Designing a minibinder for a putative L,D-transpeptidase

A phenylalanine in a loop, flanked by strand residues, marks the site on this target, the putative L,D-transpeptidase in ATP synthase subunits region ORF 5. All structures and binding changes here are computed predictions, not observations.

Target sequence: MTDTLNRRAAMALGLASAAGAALATPALSQDAAPATVRNNVSGFQMHAWRDHFDSLGKPMLVADTFSRALHYWNAEGGDHRIFPTSVPISDDLTKRGYTEIVRKKEGPSWTPTPSQMARYPDWKPIGPGPDNPLGTHAMYLSWPAYIIHGTHDTRKIGRRSSDGCIGLYNEMIAELFQLCPVGTRVRVI

Starting binder, 85 residues: QLVTDSEFKSLRTLVKKGMSASKLLALLRSGRLTPEQKKQFAEDFLEQYRNGNTSFISEEELSKEEVEEFLEELEEIIEEGEEAQ

A model of the two together, with the target as the first chain:
Amino acid sequence: MTDTLNRRAAMALGLASAAGAALATPALSQDAAPATVRNNVSGFQMHAWRDHFDSLGKPMLVADTFSRALHYWNAEGGDHRIFPTSVPISDDLTKRGYTEIVRKKEGPSWTPTPSQMARYPDWKPIGPGPDNPLGTHAMYLSWPAYIIHGTHDTRKIGRRSSDGCIGLYNEMIAELFQLCPVGTRVRVI
Amino acid sequence: QLVTDSEFKSLRTLVKKGMSASKLLALLRSGRLTPEQKKQFAEDFLEQYRNGNTSFISEEELSKEEVEEFLEELEEIIEEGEEAQ
């Protein structure tokens, strides 16, 4: 007579006790996260602009590569918007720190980096359009080759990717493009 | 303090576009949401899950038991949001 394991057990799965040992490393994880936990398993963080910037007066961006989100605040700090992003695939590809938007382009052209051309010799520059990996808008950071941009490949949004840049849905980069003049402050964390 | 209307709208987009389970739980536990807002995020996530958006399971290395516990927590949050009216 095991019918009491009906609807709740069917969804919950009667093997709820099966995984405890593999996930129970309590001696290592009680006070500090192990190295593997620091890889995007920390969960979402709601940012406040004053945790990252010391003053108002310009729009502000925080690109959070751990939560895969871009935070925007207007110059007064009261209009806070949050957008999903792609981020670089590994920490070795991720530059972190303070930077700023130094150039913007609607309808950007894309040029492979020298290292990309070495790995993919058939890659060529691509003009604006649906084949362009930067999508419909690009905002260039003061760091060489670091770009906040759109994409025509939305499967990467919310994920790590190999391109070393910060990608958004095209409608969202278009919104940010209107909100963020050259000189907008940026922190990548 | 509670999230603003613009923050809430933005966060719903993040949930609908594939927020991870651990990020969703941190958001739900932040103290920044009303019970109704928590219910909405849980419903948004469950809709994505029922539509086959399960990549978070392998990305976060979740066991079947962990997935079941997570989904049960979301259902509890939905019930709490309905009771809060």

That phenylalanine is target F44, which meets binder L11 from helix 1 and binder K23 and L27 from helix 2. Helix 1 also follows the target strand from H80 to P84, while helix 4 reaches target R159. Each round mutates the running best, initially the starting binder.

1. Problem: What does E7Q do in helix 1? Solution: The variant is predicted to bind far worse. Binder E7 lies against target H80 and hydrogen-bonds to it. Glutamine is similar in size but uncharged, so the carboxylate may matter, although the variant cannot be placed reliably enough to show its contacts. The starting binder stays.

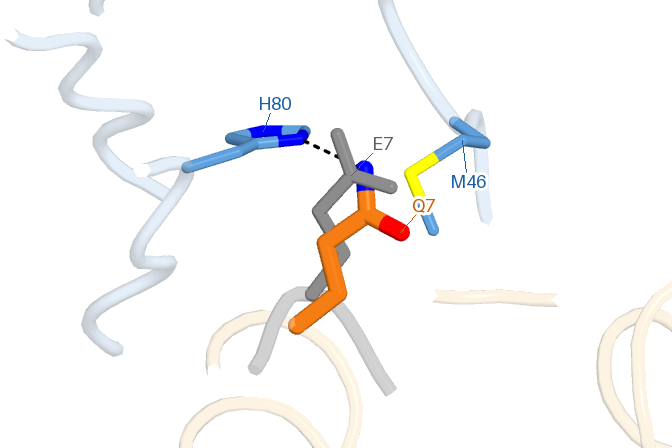
E7Q near target M46 and H80, with the old side chain gray, the new one orange and target residues blue. The close-ups each come from a single predicted structure, whose polar contacts are dashed; a bond that most other predictions lack is treated as absent in the text.

2. Problem: How does L14F, further along helix 1, fare? Solution: Predicted binding is far stronger. Leucine touches target I82 and P84, and phenylalanine adds F83, suggesting that the broad ring covers this nonpolar stretch more fully. As the binder shifts, its S6 gains a hydrogen bond to target D79, and its E7 pairs backbones with target H80 and touches I82. L14F is carried forward.

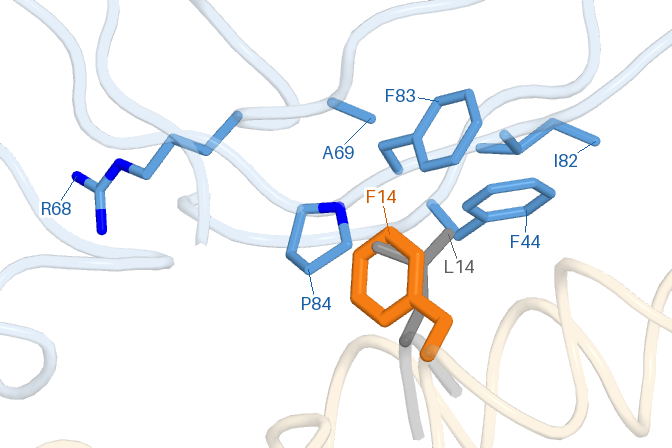
L14F among target F44, R68, A69, I82, F83 and P84.

3. Problem: What follows from S6Y+E7H in helix 1? Solution: This is a far poorer predicted binder, and it is dropped. Binder S6 and E7 make hydrogen bonds to target D79 and H80, but with two bulky rings there, the binder's placement becomes uncertain. Losing the glutamate echoes round 1, though either mutation could be responsible.

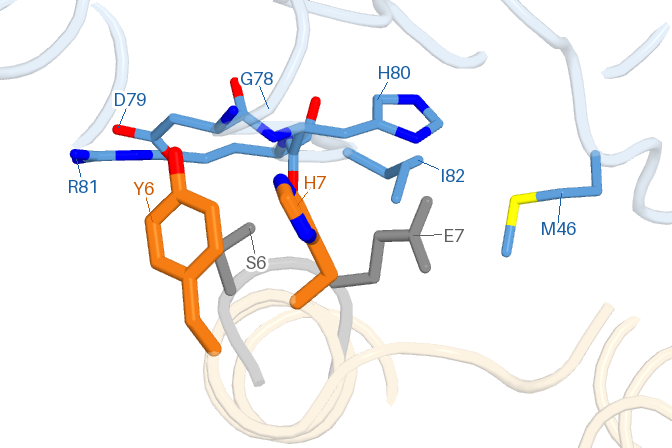
S6Y+E7H laid onto the earlier pose, near target M46 and G78 through I82.

4. Problem: What about E59L+L62V, in helix 4 and the following loop? Solution: Predicted binding is weaker. Binder E59 forms a salt bridge with target R159, and binder L62 grazes target R38; neither replacement keeps a lasting contact. Leucine cannot pair with arginine's charge, a plausible cause. The binder also moves, bringing its K23 near the likewise positive target R68 and breaking its S6 bond to target D79. The running best stands.

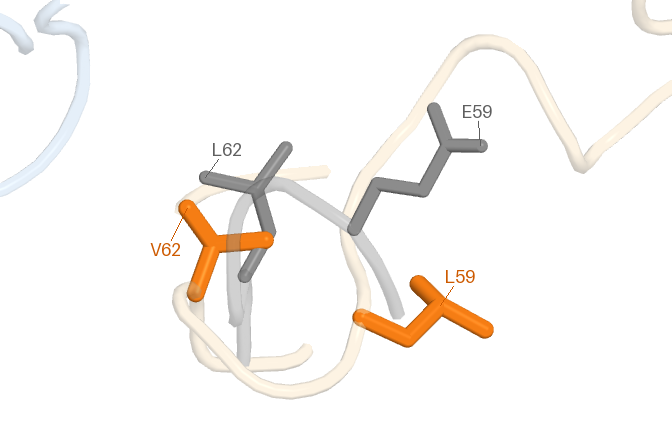
E59L+L62V, with the old binder laid onto the new pose and no target residue close enough to draw.

5. Problem: How does helix 2 take S22N+L27V? Solution: Predicted binding is about the same, and neither mutation is kept. Binder S22 brushes target R38 and S42, while asparagine brushes only S42. Binder V27 still reaches target F44, so a smaller nonpolar side chain seems sufficient there.

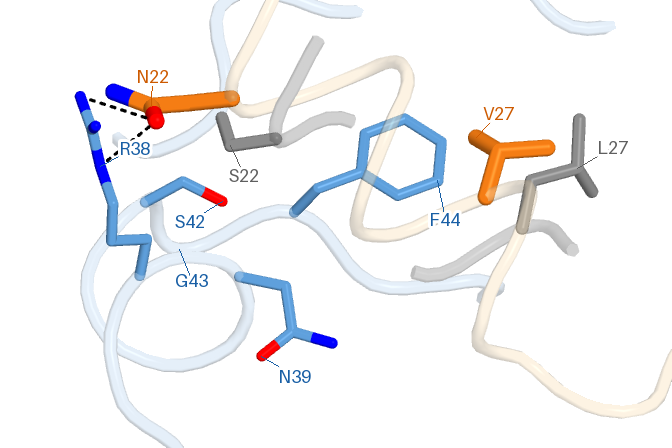
S22N+L27V near target R38, N39, S42, G43 and F44.

6. Problem: What comes of K17H+S22K, in helices 1 and 2? Solution: The variant is predicted to bind about equally well. Binder H17 keeps lysine's backbone hydrogen bond and packing with target Y169, trades a salt bridge to target E171 for a hydrogen bond, and adds contact with M172. Binder K22 rests on target L15 and S42. These exchanges bring no clear net gain and are set aside.

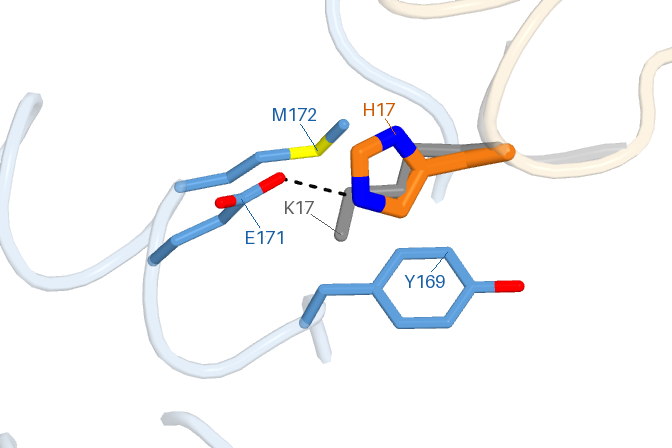
K17H beside target Y169, E171 and M172, with the old binder laid onto the new pose.

7. Problem: What is the effect of K23Q+E59D, in helices 2 and 4? Solution: This is a better predicted binder and becomes the running best. Like lysine, binder Q23 touches target F44 and hydrogen-bonds to the backbone of S67, but it brings no positive charge near target R68, which may ease repulsion. The shorter binder D59 retains the salt bridge to target R159. Binder E7 and M19 gain contact with target M46 and F44 respectively, while binder S6 loses its bond to target D79. Neither mutation can take sole credit.

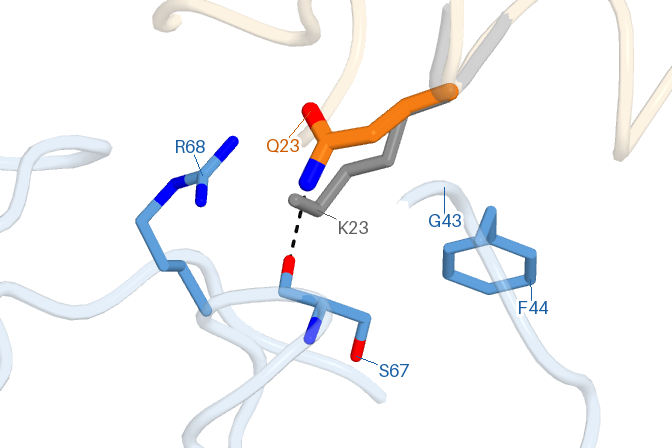
K23Q near target G43, F44, S67 and R68, with the old binder laid onto the new pose.

8. Problem: What does E73T do in helix 5? Solution: Predicted binding is essentially unchanged, and E73 stays. Neither side chain holds a contact with the target. A shift costs binder M19 its contact with target F44 and binder S55 its hydrogen bond to target R159, so both appear dispensable here.

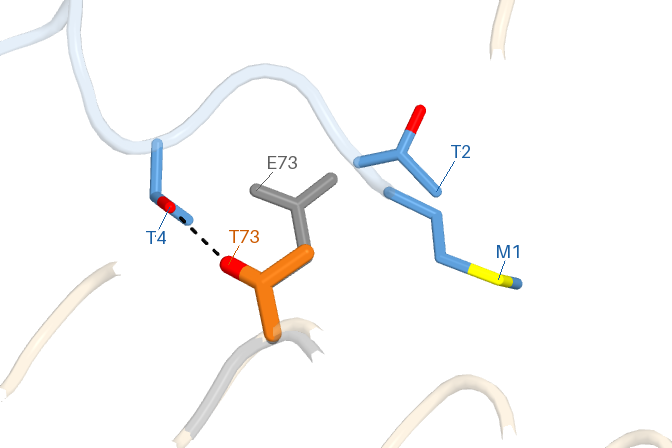
E73T with target M1, T2 and T4, the old binder laid onto the new pose.

9. Problem: How does A26S+R32Y, in helix 2 and the next loop, turn out? Solution: The variant is predicted to bind better. Binder A26 simply leans on target F44, whereas serine hydrogen-bonds to that residue's backbone and touches G43. Binder Y32 lies against target M46, which arginine only skims. A small hydroxyl suits exposed backbone and an aromatic ring suits methionine, so either may help. Binder S22 also gains a bond to the backbone of target V41, while the E7 and M19 contacts gained in round 7 disappear. Both mutations are kept.

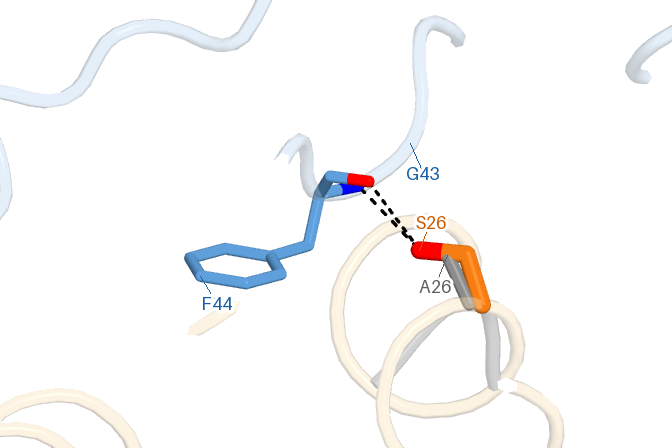
A26S beside target G43 and F44, with the old binder laid onto the new pose.

10. Problem: What happens with K17N+S22T, in helices 1 and 2? Solution: This is a comparable predicted binder, so the running best stands. Binder N17 loses the salt bridge to target E171 but keeps its backbone bond to Y169 and its contact with Y169 and M172. Binder T22 gives up the bond to target V41 for glancing contacts. Neither lost interaction seems essential.

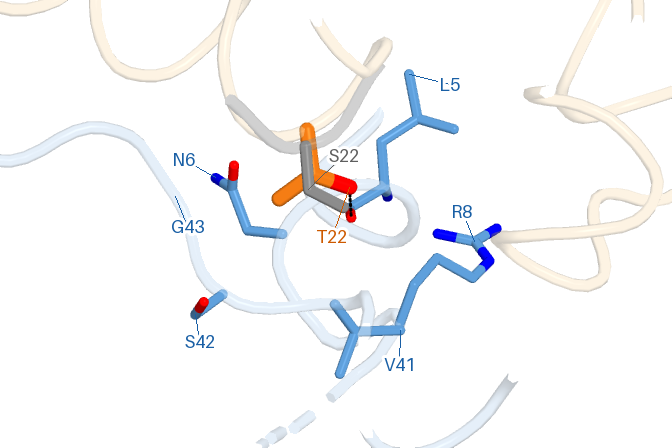
S22T near target L5, N6, R8, V41, S42 and G43.

11. Problem: How does helix 1 respond to F14M+K17I? Solution: Predicted binding is far weaker, and the pair is discarded. Binder F14 spans target A69, I82, F83 and P84, while methionine reaches only P84. Binder I17 still touches target Y169 and M172 but loses both the backbone bond and the salt bridge, and binder Q23 parts from target F44. Rounds 2 and 10 point toward the missing ring more than the missing charge, though isoleucine may contribute.

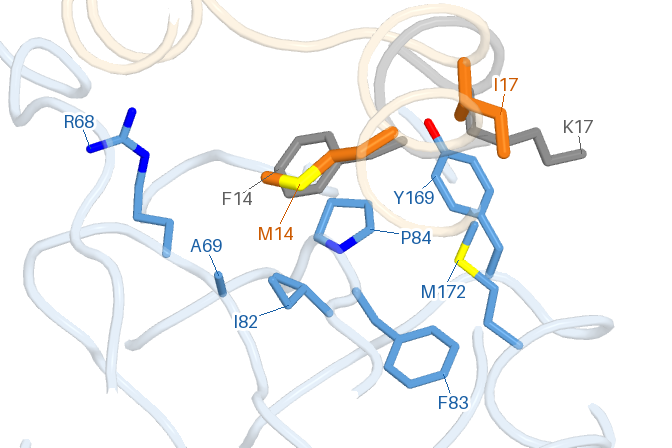
F14M+K17I among target A69, I82, F83, P84, Y169 and M172.

12. Problem: What about R29K+E61G, in helix 2 and the loop after helix 4? Solution: Predicted binding holds about level, and neither mutation is adopted. Lysine lacks binder R29's hydrogen bond to target N6, and glycine hardly reaches target R38, where E61 rests. Binder S55 loses its bond to target R159, and binder E60 its contact with target N40. The contacts do not explain why these losses cost so little.

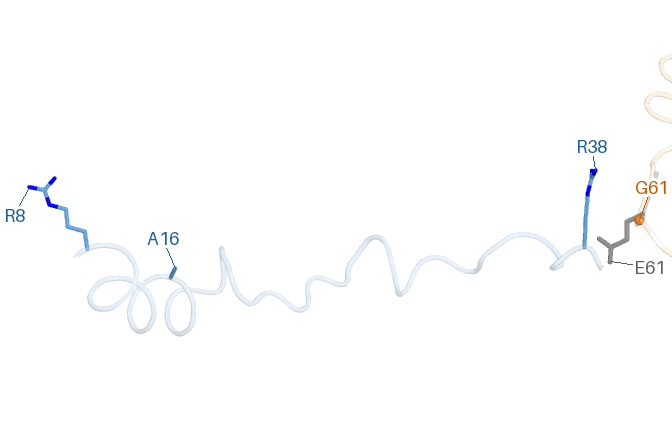
E61G near target R8, A16 and R38.

13. Problem: What does D59Q+E61D do, in helix 4 and its adjoining loop? Solution: The variant is predicted to bind much as before and is not kept. Binder Q59 loses the salt bridge but still lies along target R159, and it forms hydrogen bonds with target N40 and the backbone of G158. These may compensate in a way that leucine in round 4 does not. The shorter binder D61 only brushes target R38, and binder S55 and E60 lose the same contacts as in round 12.

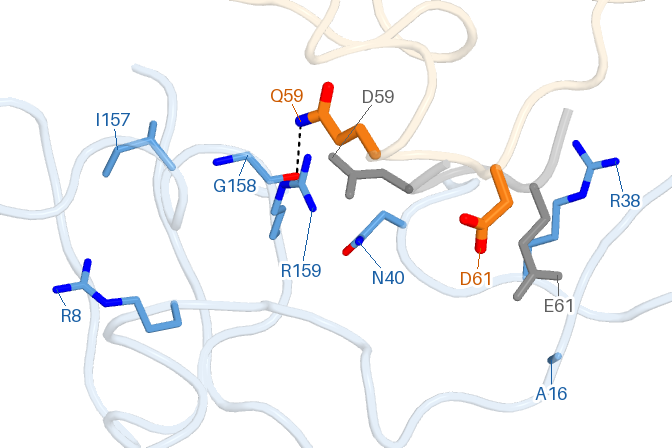
D59Q+E61D near target R38, N40, I157, G158 and R159.

14. Problem: What is the result of S22A in helix 2? Solution: Predicted binding is about the same, and S22 remains. Alanine still touches target V41 but has no hydroxyl to bond with its backbone. This single mutation suggests that the hydrogen bond adds little.

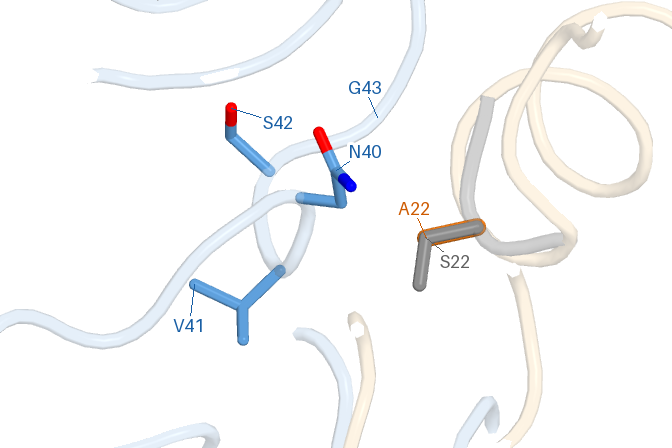
S22A beside target N40 through G43, with the old binder laid onto the new pose.

15. Problem: How does Y32Q+E73P, in the loop after helix 2 and in helix 5, fare? Solution: It is a poorer predicted binder and is dropped. Binder Q32 still meets target M46, though without a ring. Binder position 73 again has no lasting target contact, but proline, unlike round 8's threonine, lacks the backbone NH that a helix needs and may distort it. Binder S22 loses its bond to target V41, binder E60 leaves target N40, and binder S55 now bonds to target R159 through its own backbone. The two mutations' effects cannot be separated.

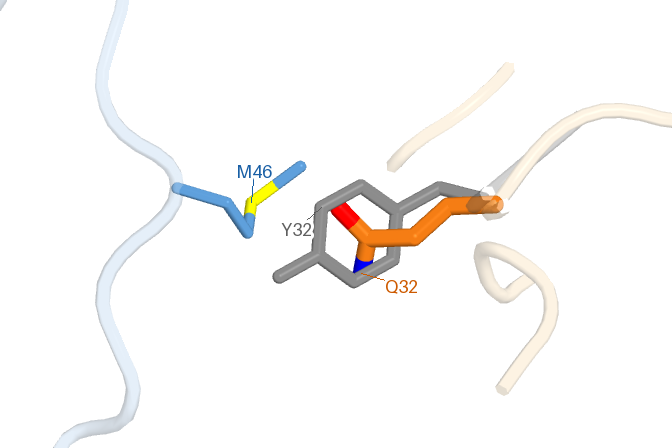
Y32Q beside target M46, with the old binder laid onto the new pose.

The overall best is the round 9 design, L14F+K23Q+A26S+R32Y+E59D. It has a confidently modelled interface and is predicted to bind far better than the start.

Final binder: QLVTDSEFKSLRTFVKKGMSASQLLSLLRSGYLTPEQKKQFAEDFLEQYRNGNTSFISDEELSKEEVEEFLEELEEIIEEGEEAQ

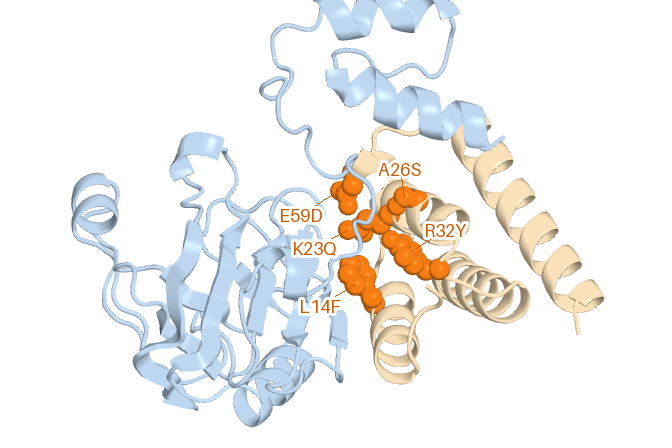
The final complex, with the target pale blue, the binder pale orange and side chains that differ from the start as orange spheres.

The predictions favor a binder whose helix 1 follows the target's H80 to P84 strand, with glutamate at binder position 7 against target H80 and an aromatic ring at 14 over target A69, I82, F83 and P84. Single mutations support both choices. Paired mutations suggest neutral glutamine at binder 23 near target R68, a small hydrogen-bonding side chain at 26 for the backbone of target F44, and a ring at 32 on target M46. Nonpolar binder residues 11 and 27 cover target F44, while binder 59 appears to need an acidic or polar side chain facing target R159. Binder 22 is permissive, and 17 tolerates polar replacements that preserve its backbone bond to target Y169. The predictions argue against replacing binder E7 or the F14 ring and, less directly, against leucine at 59 or proline within helix 5.